A binder for this site on the N-terminal domain of a Streptomyces bifunctional DNA primase/polymerase has to cover exposed hydrophobic side chains while accommodating the charges around them. Burying the former is generally favorable, but taking water away from a charge is costly unless a partner replaces it. All structures and binding effects here are computational estimates that only experiments could confirm.

Target sequence: MNPTLTHTDADLSDLILGPLELGWLRPTGRVPDVLLAWENGALGEVPAGLAWDVVRLPTGVAYETVRRLRTARAPLGPVLATPLGVDFLVTPGSADGWDAPGSARLPDRTLVLLPHPDYFEPRHLGNRSWIVRPATGALTEGPALRDAYALARATAQTTR

Starting 87-residue minibinder: SDNLTPKQFLAQSTQRVKDVAKFLDMLQSKFGKNAIARKLLKKARANHKQMQDAVKKFAKKPSQKLRDAYYDAFLMLKINGRRILKQ

The two are predicted to dock like this:
């Protein structure tokens, strides 16, 4: 039997716990496994392609790409810094045929290693840190990402 | 949360340690007879102590290592707290 929380108890719980938004993760069918990993201080393991596709950009251009997506007011999904580059979670199918130089759409079933959302910059786990935390369930669209990346690459060449 | 000055971090973490104490007392009151919740609450109290110790040391000598210890303990406290609420 679960105790009923009073209004004040619920407010205190919200103050301490804050939200844990899992809407981005639920369609993967991996929520129990990922929560267990996080309870053990580990990275969650989720195959790309189950609920979102992944585009990996080079670290040197990824932060400008995020800035340009925000300036354009484009939908901006989770963005994860990793040792191999910066991973953008994108709407399924929206990055089909991705061919932008220096970047890649990760093959389906590539394992993506996910830290708890509280590991956002400058905090990290396993050299992974959220640049854009998974908070709203929104995902980035492949075409907008490609355009922002192209502009970010052009800006890098002009200033250097 | 992210790039707080040492003074801002100390003020916020000190207040949060106090609020966590109230939260744990509420969990004890509501869930204290549930055997699983008692085990989880013991862990959450240990996490709270780790937060307190990190803040105490930070007050003497600020460091990123102590900020990390505080945040890691707070994360585990939140995880254990959510598990208690599901009982």
């Amino acid at each position: 039997m679960n105790p009923t929380l009073t209004h004040t108890d619920a407010d205190l719980s919200d103050l301490i716990l804050g939200p844990l938004e899992l809407g981005w993760l639920r369609p993967t069918g991996r929520v129990p496994d990922v929560l267990l990993a996080w309870e053990n201080g580990a990275l969650g393991e989720v195959p790309a392609g189950l609920a979102w596709d992944v585009v990996r950009l080079p670290t040197g251009v990824a932060y400008e790409t995020v800035r340009r997506l925000r300036t354009a007011r484009a939908p901006l999904g989770p963005v994860l810094a990793t040792p191999l580059g910066v991973d953008f979670l994108v709407t399924p199918g929206s990055a089909d045929g991705w061919d932008a130089p220096g970047s890649a759409r990760l093959p389906d079933r590539t394992l993506v290693l996910l830290p708890h959302p509280d590991y956002f910059e400058p905090r990290h786990l396993g050299n992974r840190s959220w640049i854009v935390r998974p908070a709203t369930g929104a995902l980035t669209e492949g075409p907008a990402l490609r355009d922002a990346y192209a502009l970010a690459r052009a800006t890098a060449q002009t200033t250097r | 949360s992210d790039n707080l000055t040492p003074k801002q971090f100390l003020a916020q973490s000190t207040q949060r340690v106090k609020d966590v104490a109230k939260f744990l007392d509420m969990l004890q009151s509501k869930f204290g007879k549930n055997a699983i919740a008692r085990k989880l609450l013991k862990k959450a109290r240990a996490n709270h102590k780790q937060m307190q110790d990190a803040v105490k040391k930070f007050a003497k000598k600020p460091s990123q290592k102590l900020r990390d210890a505080y945040y890691d303990a707070f994360l585990m406290l939140k995880i254990n707290g959510r598990r208690i609420l599901k009982q």

The binder's first helix lies against target L12, L15, I16 and L17, and its third helix reaches target E39, D118 and R123. Mutations are always in the binder, and each variant is compared with the baseline, the best design so far.

D2E lengthens a loop residue that only grazes target P122. Predicted binding is stronger, and this becomes the baseline. E2 makes no consistent target contact in this model, so the contacts leave the gain unexplained.

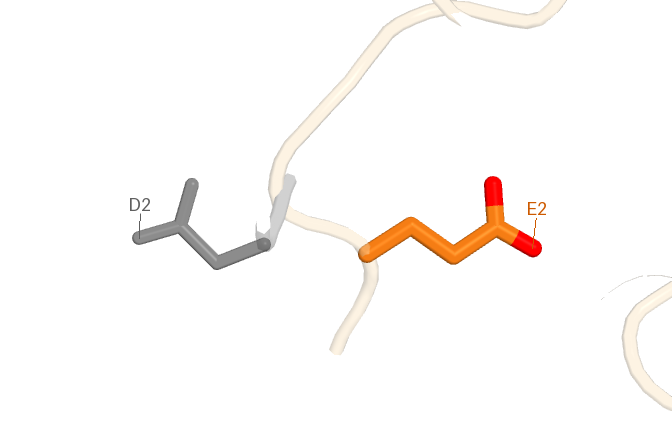
D2E with the old binder overlaid on the new pose, old side chain gray and new orange; target residues, blue in close-ups, are too distant to be drawn here. The close-ups each come from a single predicted structure, whose polar contacts are dashed; some don't hold up in repeat predictions, and the text doesn't count them.

K78M replaces a third-helix lysine that rests on target L17 and forms a salt bridge with target D118. The variant comes out behind in the prediction and is dropped. Methionine touches target L17, D118 and F120, and neighboring contacts rearrange, with binder R82 losing its hydrogen bond to the target G18 backbone. The extra packing probably cannot repay the lost charge pairing.

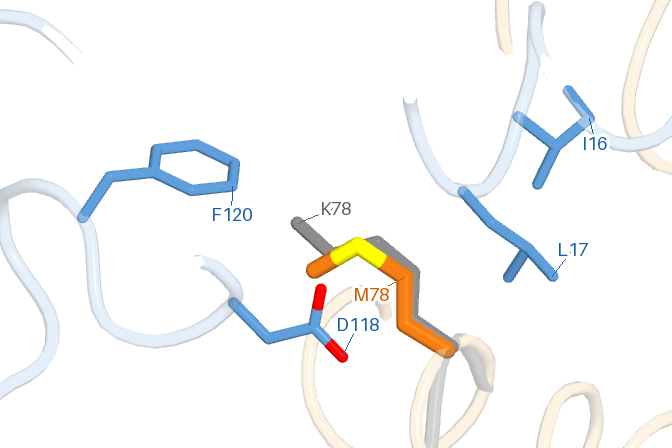
K78M near target I16, L17, D118 and F120, with the old binder overlaid on the new pose.

A46V and D68N come together. A46, in the second helix, has no regular target contact, while D68, in the third, brushes target R123. The pair is predicted to be beneficial and joins the baseline. V46 remains away from the interface and N68 still only brushes R123, so neither an explanation nor the responsible mutation emerges.

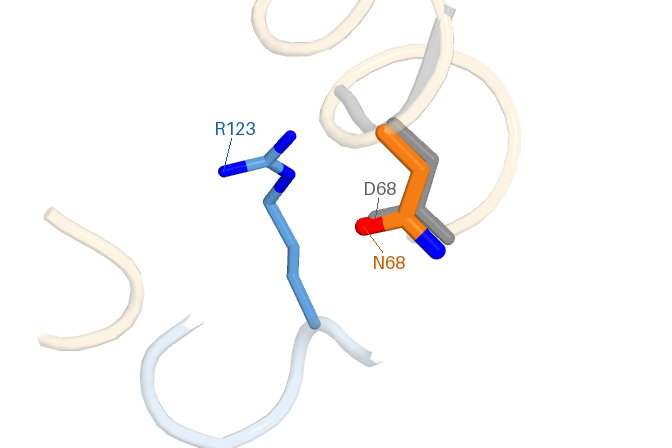
D68N beside target R123.

R16K alters a first-helix arginine with no lasting hold on the target. The swap is predicted to be neutral, and arginine stays. Lysine keeps the charge and just skims target L15 and I16, as might be expected of a peripheral position.

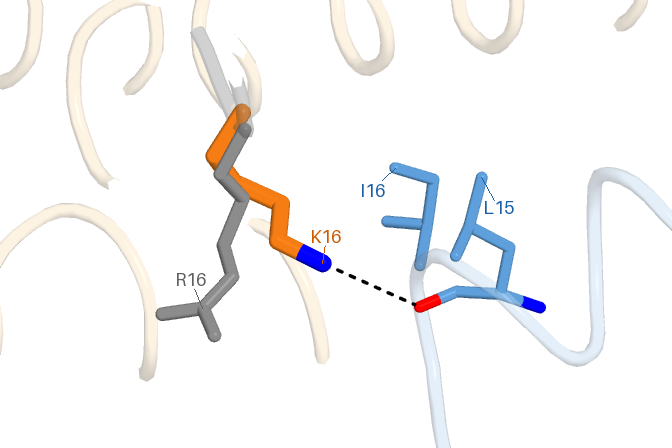
R16K near target L15 and I16.

M76Q puts an amide in place of a third-helix methionine that lightly touches target E39. Predicted binding is weaker, so the baseline stands. Glutamine makes the same faint contact, while binder R82 slips off target L20. A less polar side chain may suit this edge, though the evidence is thin.

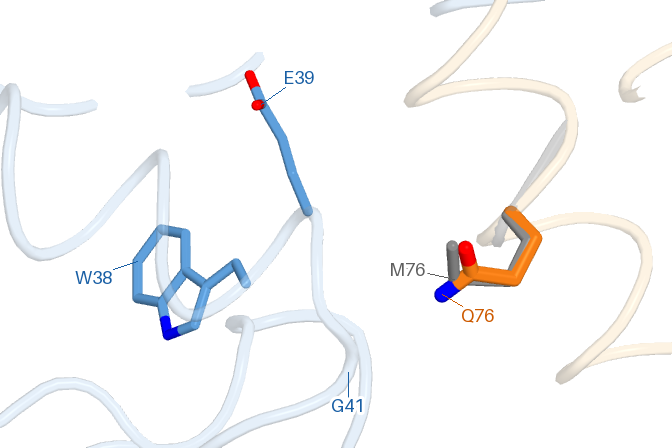
M76Q near target W38, E39 and G41.

R83K changes a third-helix arginine that, in the current baseline, lies against target E39 and forms a salt bridge with it. This variant is expected to be a weaker binder and is set aside. Lysine preserves both interactions, so the contacts alone do not explain the loss. Arginine's longer reach and broad guanidinium group may engage the carboxylate better.

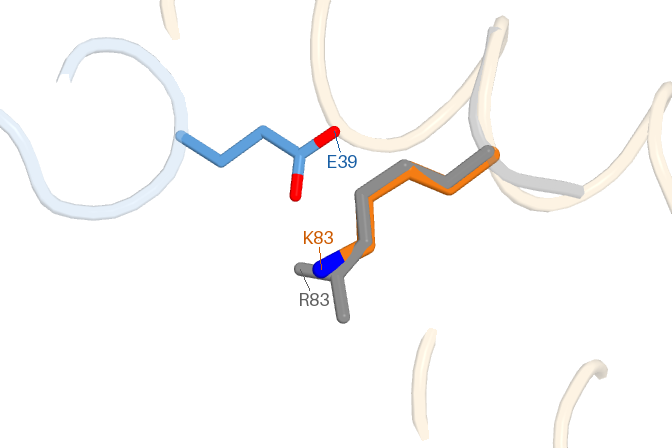
R83K beside target E39.

E2N revisits the binder's loop, where the current baseline model places E2 against target P122 and R123. Predicted binding is essentially unchanged, and E2 stays. The asparagine only grazes target E121 and P122, while binder N3 settles on P122. This flexible end can apparently trade one contact for another.

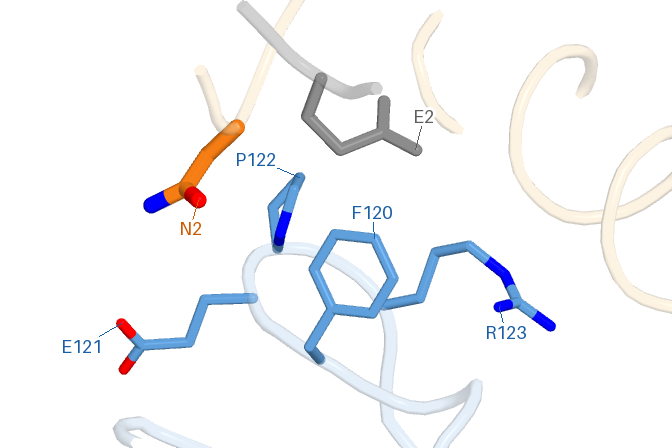
E2N near target F120, E121, P122 and R123.

K78Y and K86Y exchange two third-helix lysines for tyrosines. K78 holds target L17 and D118, whereas K86 has only glancing contact with target N2 and L35. The variant falls far behind in the prediction and is discarded. No reliable binding pose emerges. Losing the D118 salt bridge would fit the K78M result, but either mutation could contribute.

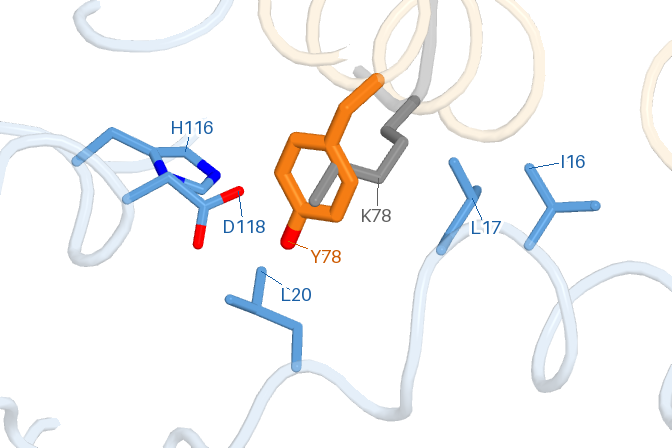
K78Y with target I16, L17, L20, H116 and D118.

D72Y replaces the third-helix aspartate that forms a salt bridge with target R123. Predicted binding is much weaker, and D72 is retained. Tyrosine leans on target Y119 instead, while binder Y71 loses target R123 and binder L75 loses target D118. The charge pair probably helps position this whole stretch of helix, a job the aromatic contact cannot do.

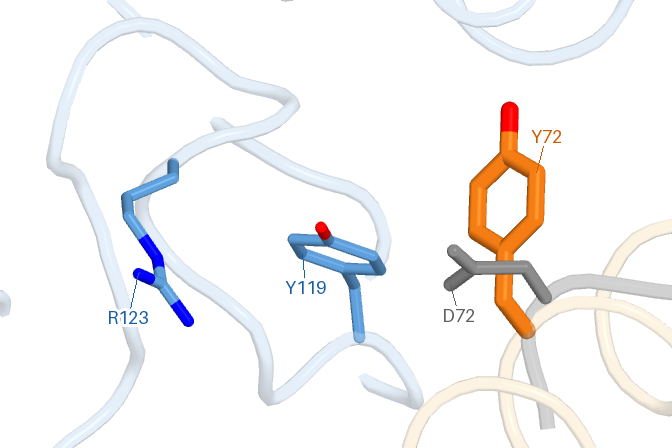
D72Y with target Y119 and R123.

F74Y and M76F alter two third-helix residues: F74 sits against target I16, and M76 is at the fringe of target E39. Together they come out ahead in the prediction and form the new baseline. Y74 keeps the I16 packing and adds a hydrogen bond to that residue's backbone. F76 lies on target G41, where the absence of a side chain may leave room for a ring, and binder N68 now rests on target R123. Either mutation, or both, could supply the gain.

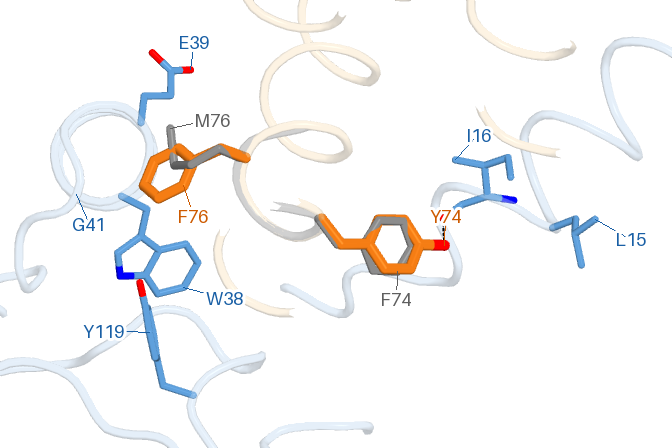
M76F and F74Y with target L15, I16, W38, E39, G41 and Y119.

L75W and F76T change the leucine nestled among target H116, D118 and Y119, and the neighboring ring on target G41. The combination is predicted to be strongly deleterious and is not kept. It yields no dependable pose. Tryptophan may crowd the leucine's niche and threonine may cover G41 poorly, but their effects cannot be separated.

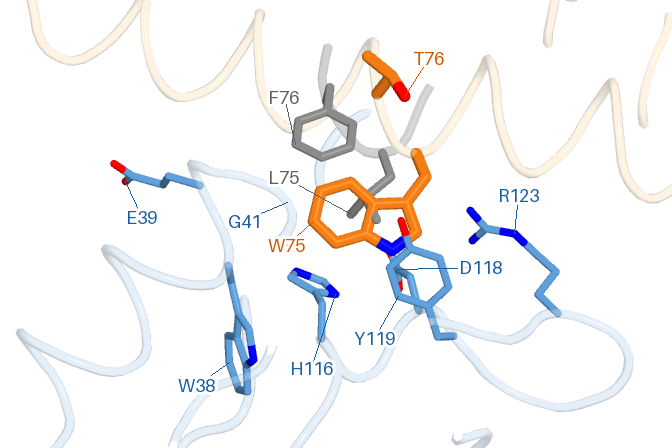
L75W and F76T with target W38, E39, G41, H116, D118, Y119 and R123.

R82I is paired with Q87L. R82, in the third helix, hydrogen-bonds to the backbone of target L17 and G18 and lies along target L17 and L20; terminal Q87 brushes target N2. A much weaker binder is expected, so both mutations are dropped. I82 keeps only the L17 packing, L87 makes a backbone hydrogen bond to target N2, and binder N68 leaves target R123. The missing arginine hydrogen bonds are a plausible cause, although R82I is not tested alone.

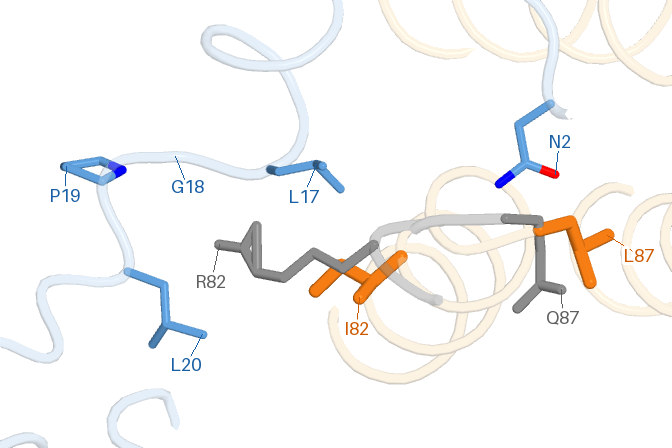
R82I and Q87L with target N2, L17, G18, P19 and L20.

R83I puts a branched hydrocarbon in place of the arginine paired with target E39. Predicted binding is far weaker, leaving the baseline as it is. Isoleucine still touches E39 but cannot form a salt bridge, and binder N68 loses target R123. Together with the milder R83K loss, this suggests that positive charge matters and that arginine presents it best.

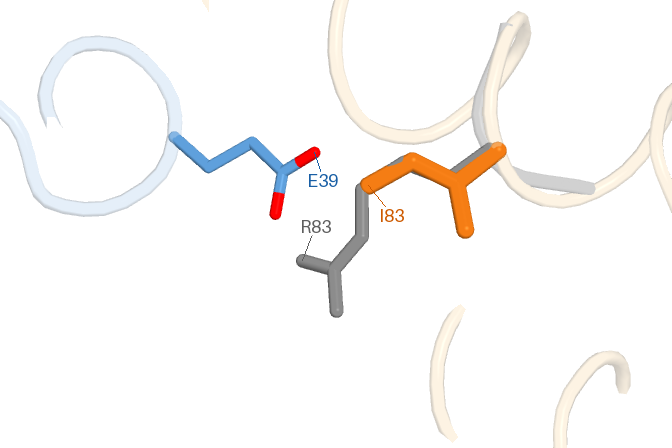
R83I beside target E39.

I79F and K86R modify the third-helix isoleucine lying on target E39 and the lysine skimming target N2 and L35. The pair comes out behind in the prediction and is rejected. F79 spreads across target W38, E39 and H116, R86 grazes E39, and binder Q64 reaches target P122. However, binder R83 loses its E39 salt bridge. Either mutation might disturb that pairing, which seems to outweigh the wider packing.

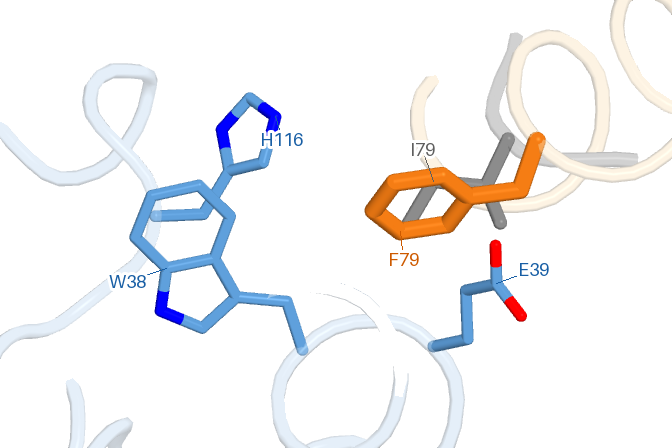
I79F with target W38, E39 and H116.

F23I and L75N act on different helices. F23, in the first, covers target L12, S13, I16 and L17, while L75 fits against target H116, D118 and Y119. The prediction puts this variant far behind, and it is abandoned. Its placement on the target is uncertain, possibly because hydrophobic packing is reduced on both helices at once.

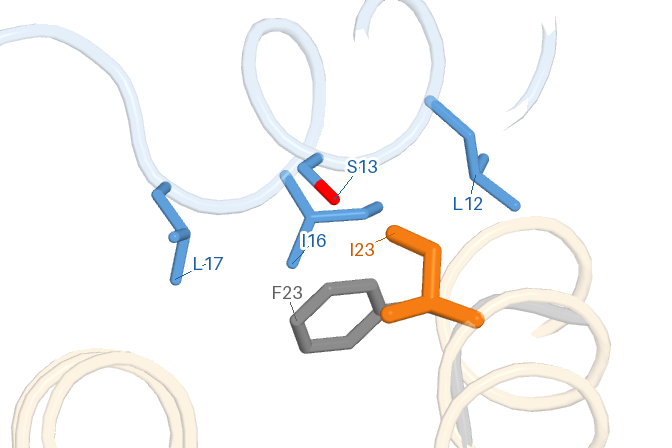
F23I near target L12, S13, I16 and L17, with the variant overlaid on the earlier design's pose.

F23M alone replaces the ring spanning target L12, S13, I16 and L17. The mutation is predicted to be highly deleterious, so F23 remains. Methionine reaches only I16 and L17. Binder L85 gains target L17, but binder D19, K30 and F31 lose target L15, D9 and P3, respectively. A broad, rigid ring appears to seat the entire first helix.

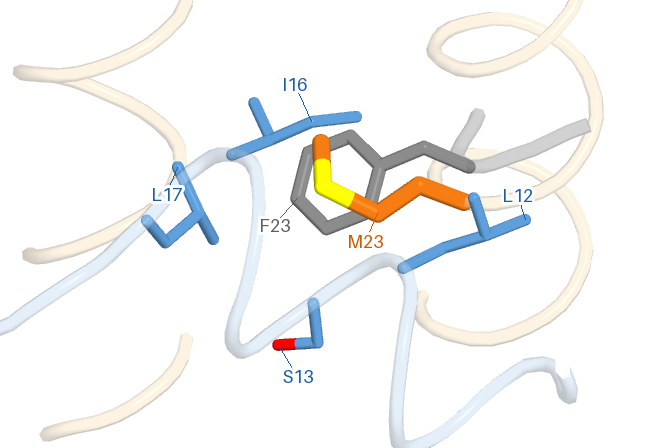
F23M with target L12, S13, I16 and L17.

F76R and R82D replace the ring on target G41 and the arginine bonded to the backbone of target L17 and G18. The variant is expected to be a far weaker binder and is not adopted. No trustworthy pose is found. Aspartate cannot donate arginine's hydrogen bonds, and a charge at 76 may be unwelcome, but neither effect is isolated.

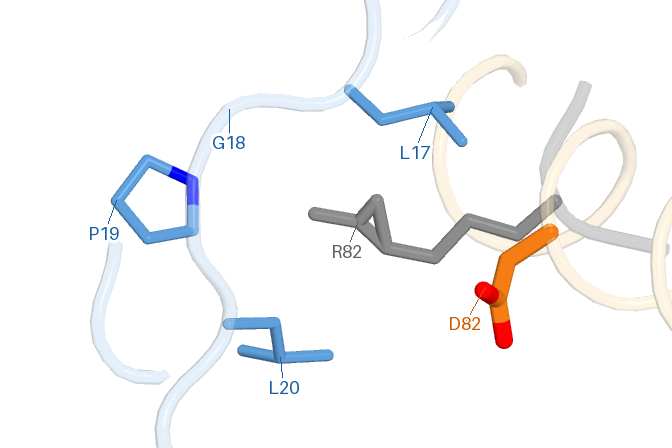
R82D with target L17, G18, P19 and L20.

The best design carries D2E, A46V, D68N, F74Y and M76F. Its predicted binding is much stronger than that of the starting design, and its interface is modelled with confidence.

Final sequence: SENLTPKQFLAQSTQRVKDVAKFLDMLQSKFGKNAIARKLLKKARVNHKQMQDAVKKFAKKPSQKLRNAYYDAYLFLKINGRRILKQ

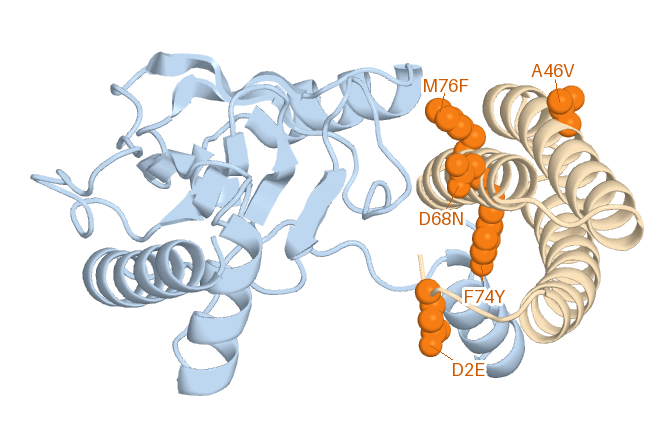
The final complex, target pale blue and binder pale orange, with side chains that differ from the start shown as orange spheres.

For this target, the predictions favor a hydrophobic center flanked by matched charges. On the binder, that means phenylalanine at 23 over target L12 to L17, aspartate at 72 for target R123, lysine at 78 for target D118, and arginine at 83 for target E39. Evidence from paired mutations also supports leucine at 75 against target H116, D118 and Y119, arginine at 82 for the target L17 and G18 backbone, and tyrosine at 74 with phenylalanine at 76 for target I16 and G41. Binder positions 2 and 16 tolerate some change. The predictions disfavor giving up the ring at 23, glutamine at 76, and above all trading salt bridges or backbone hydrogen bonds for hydrophobic contact.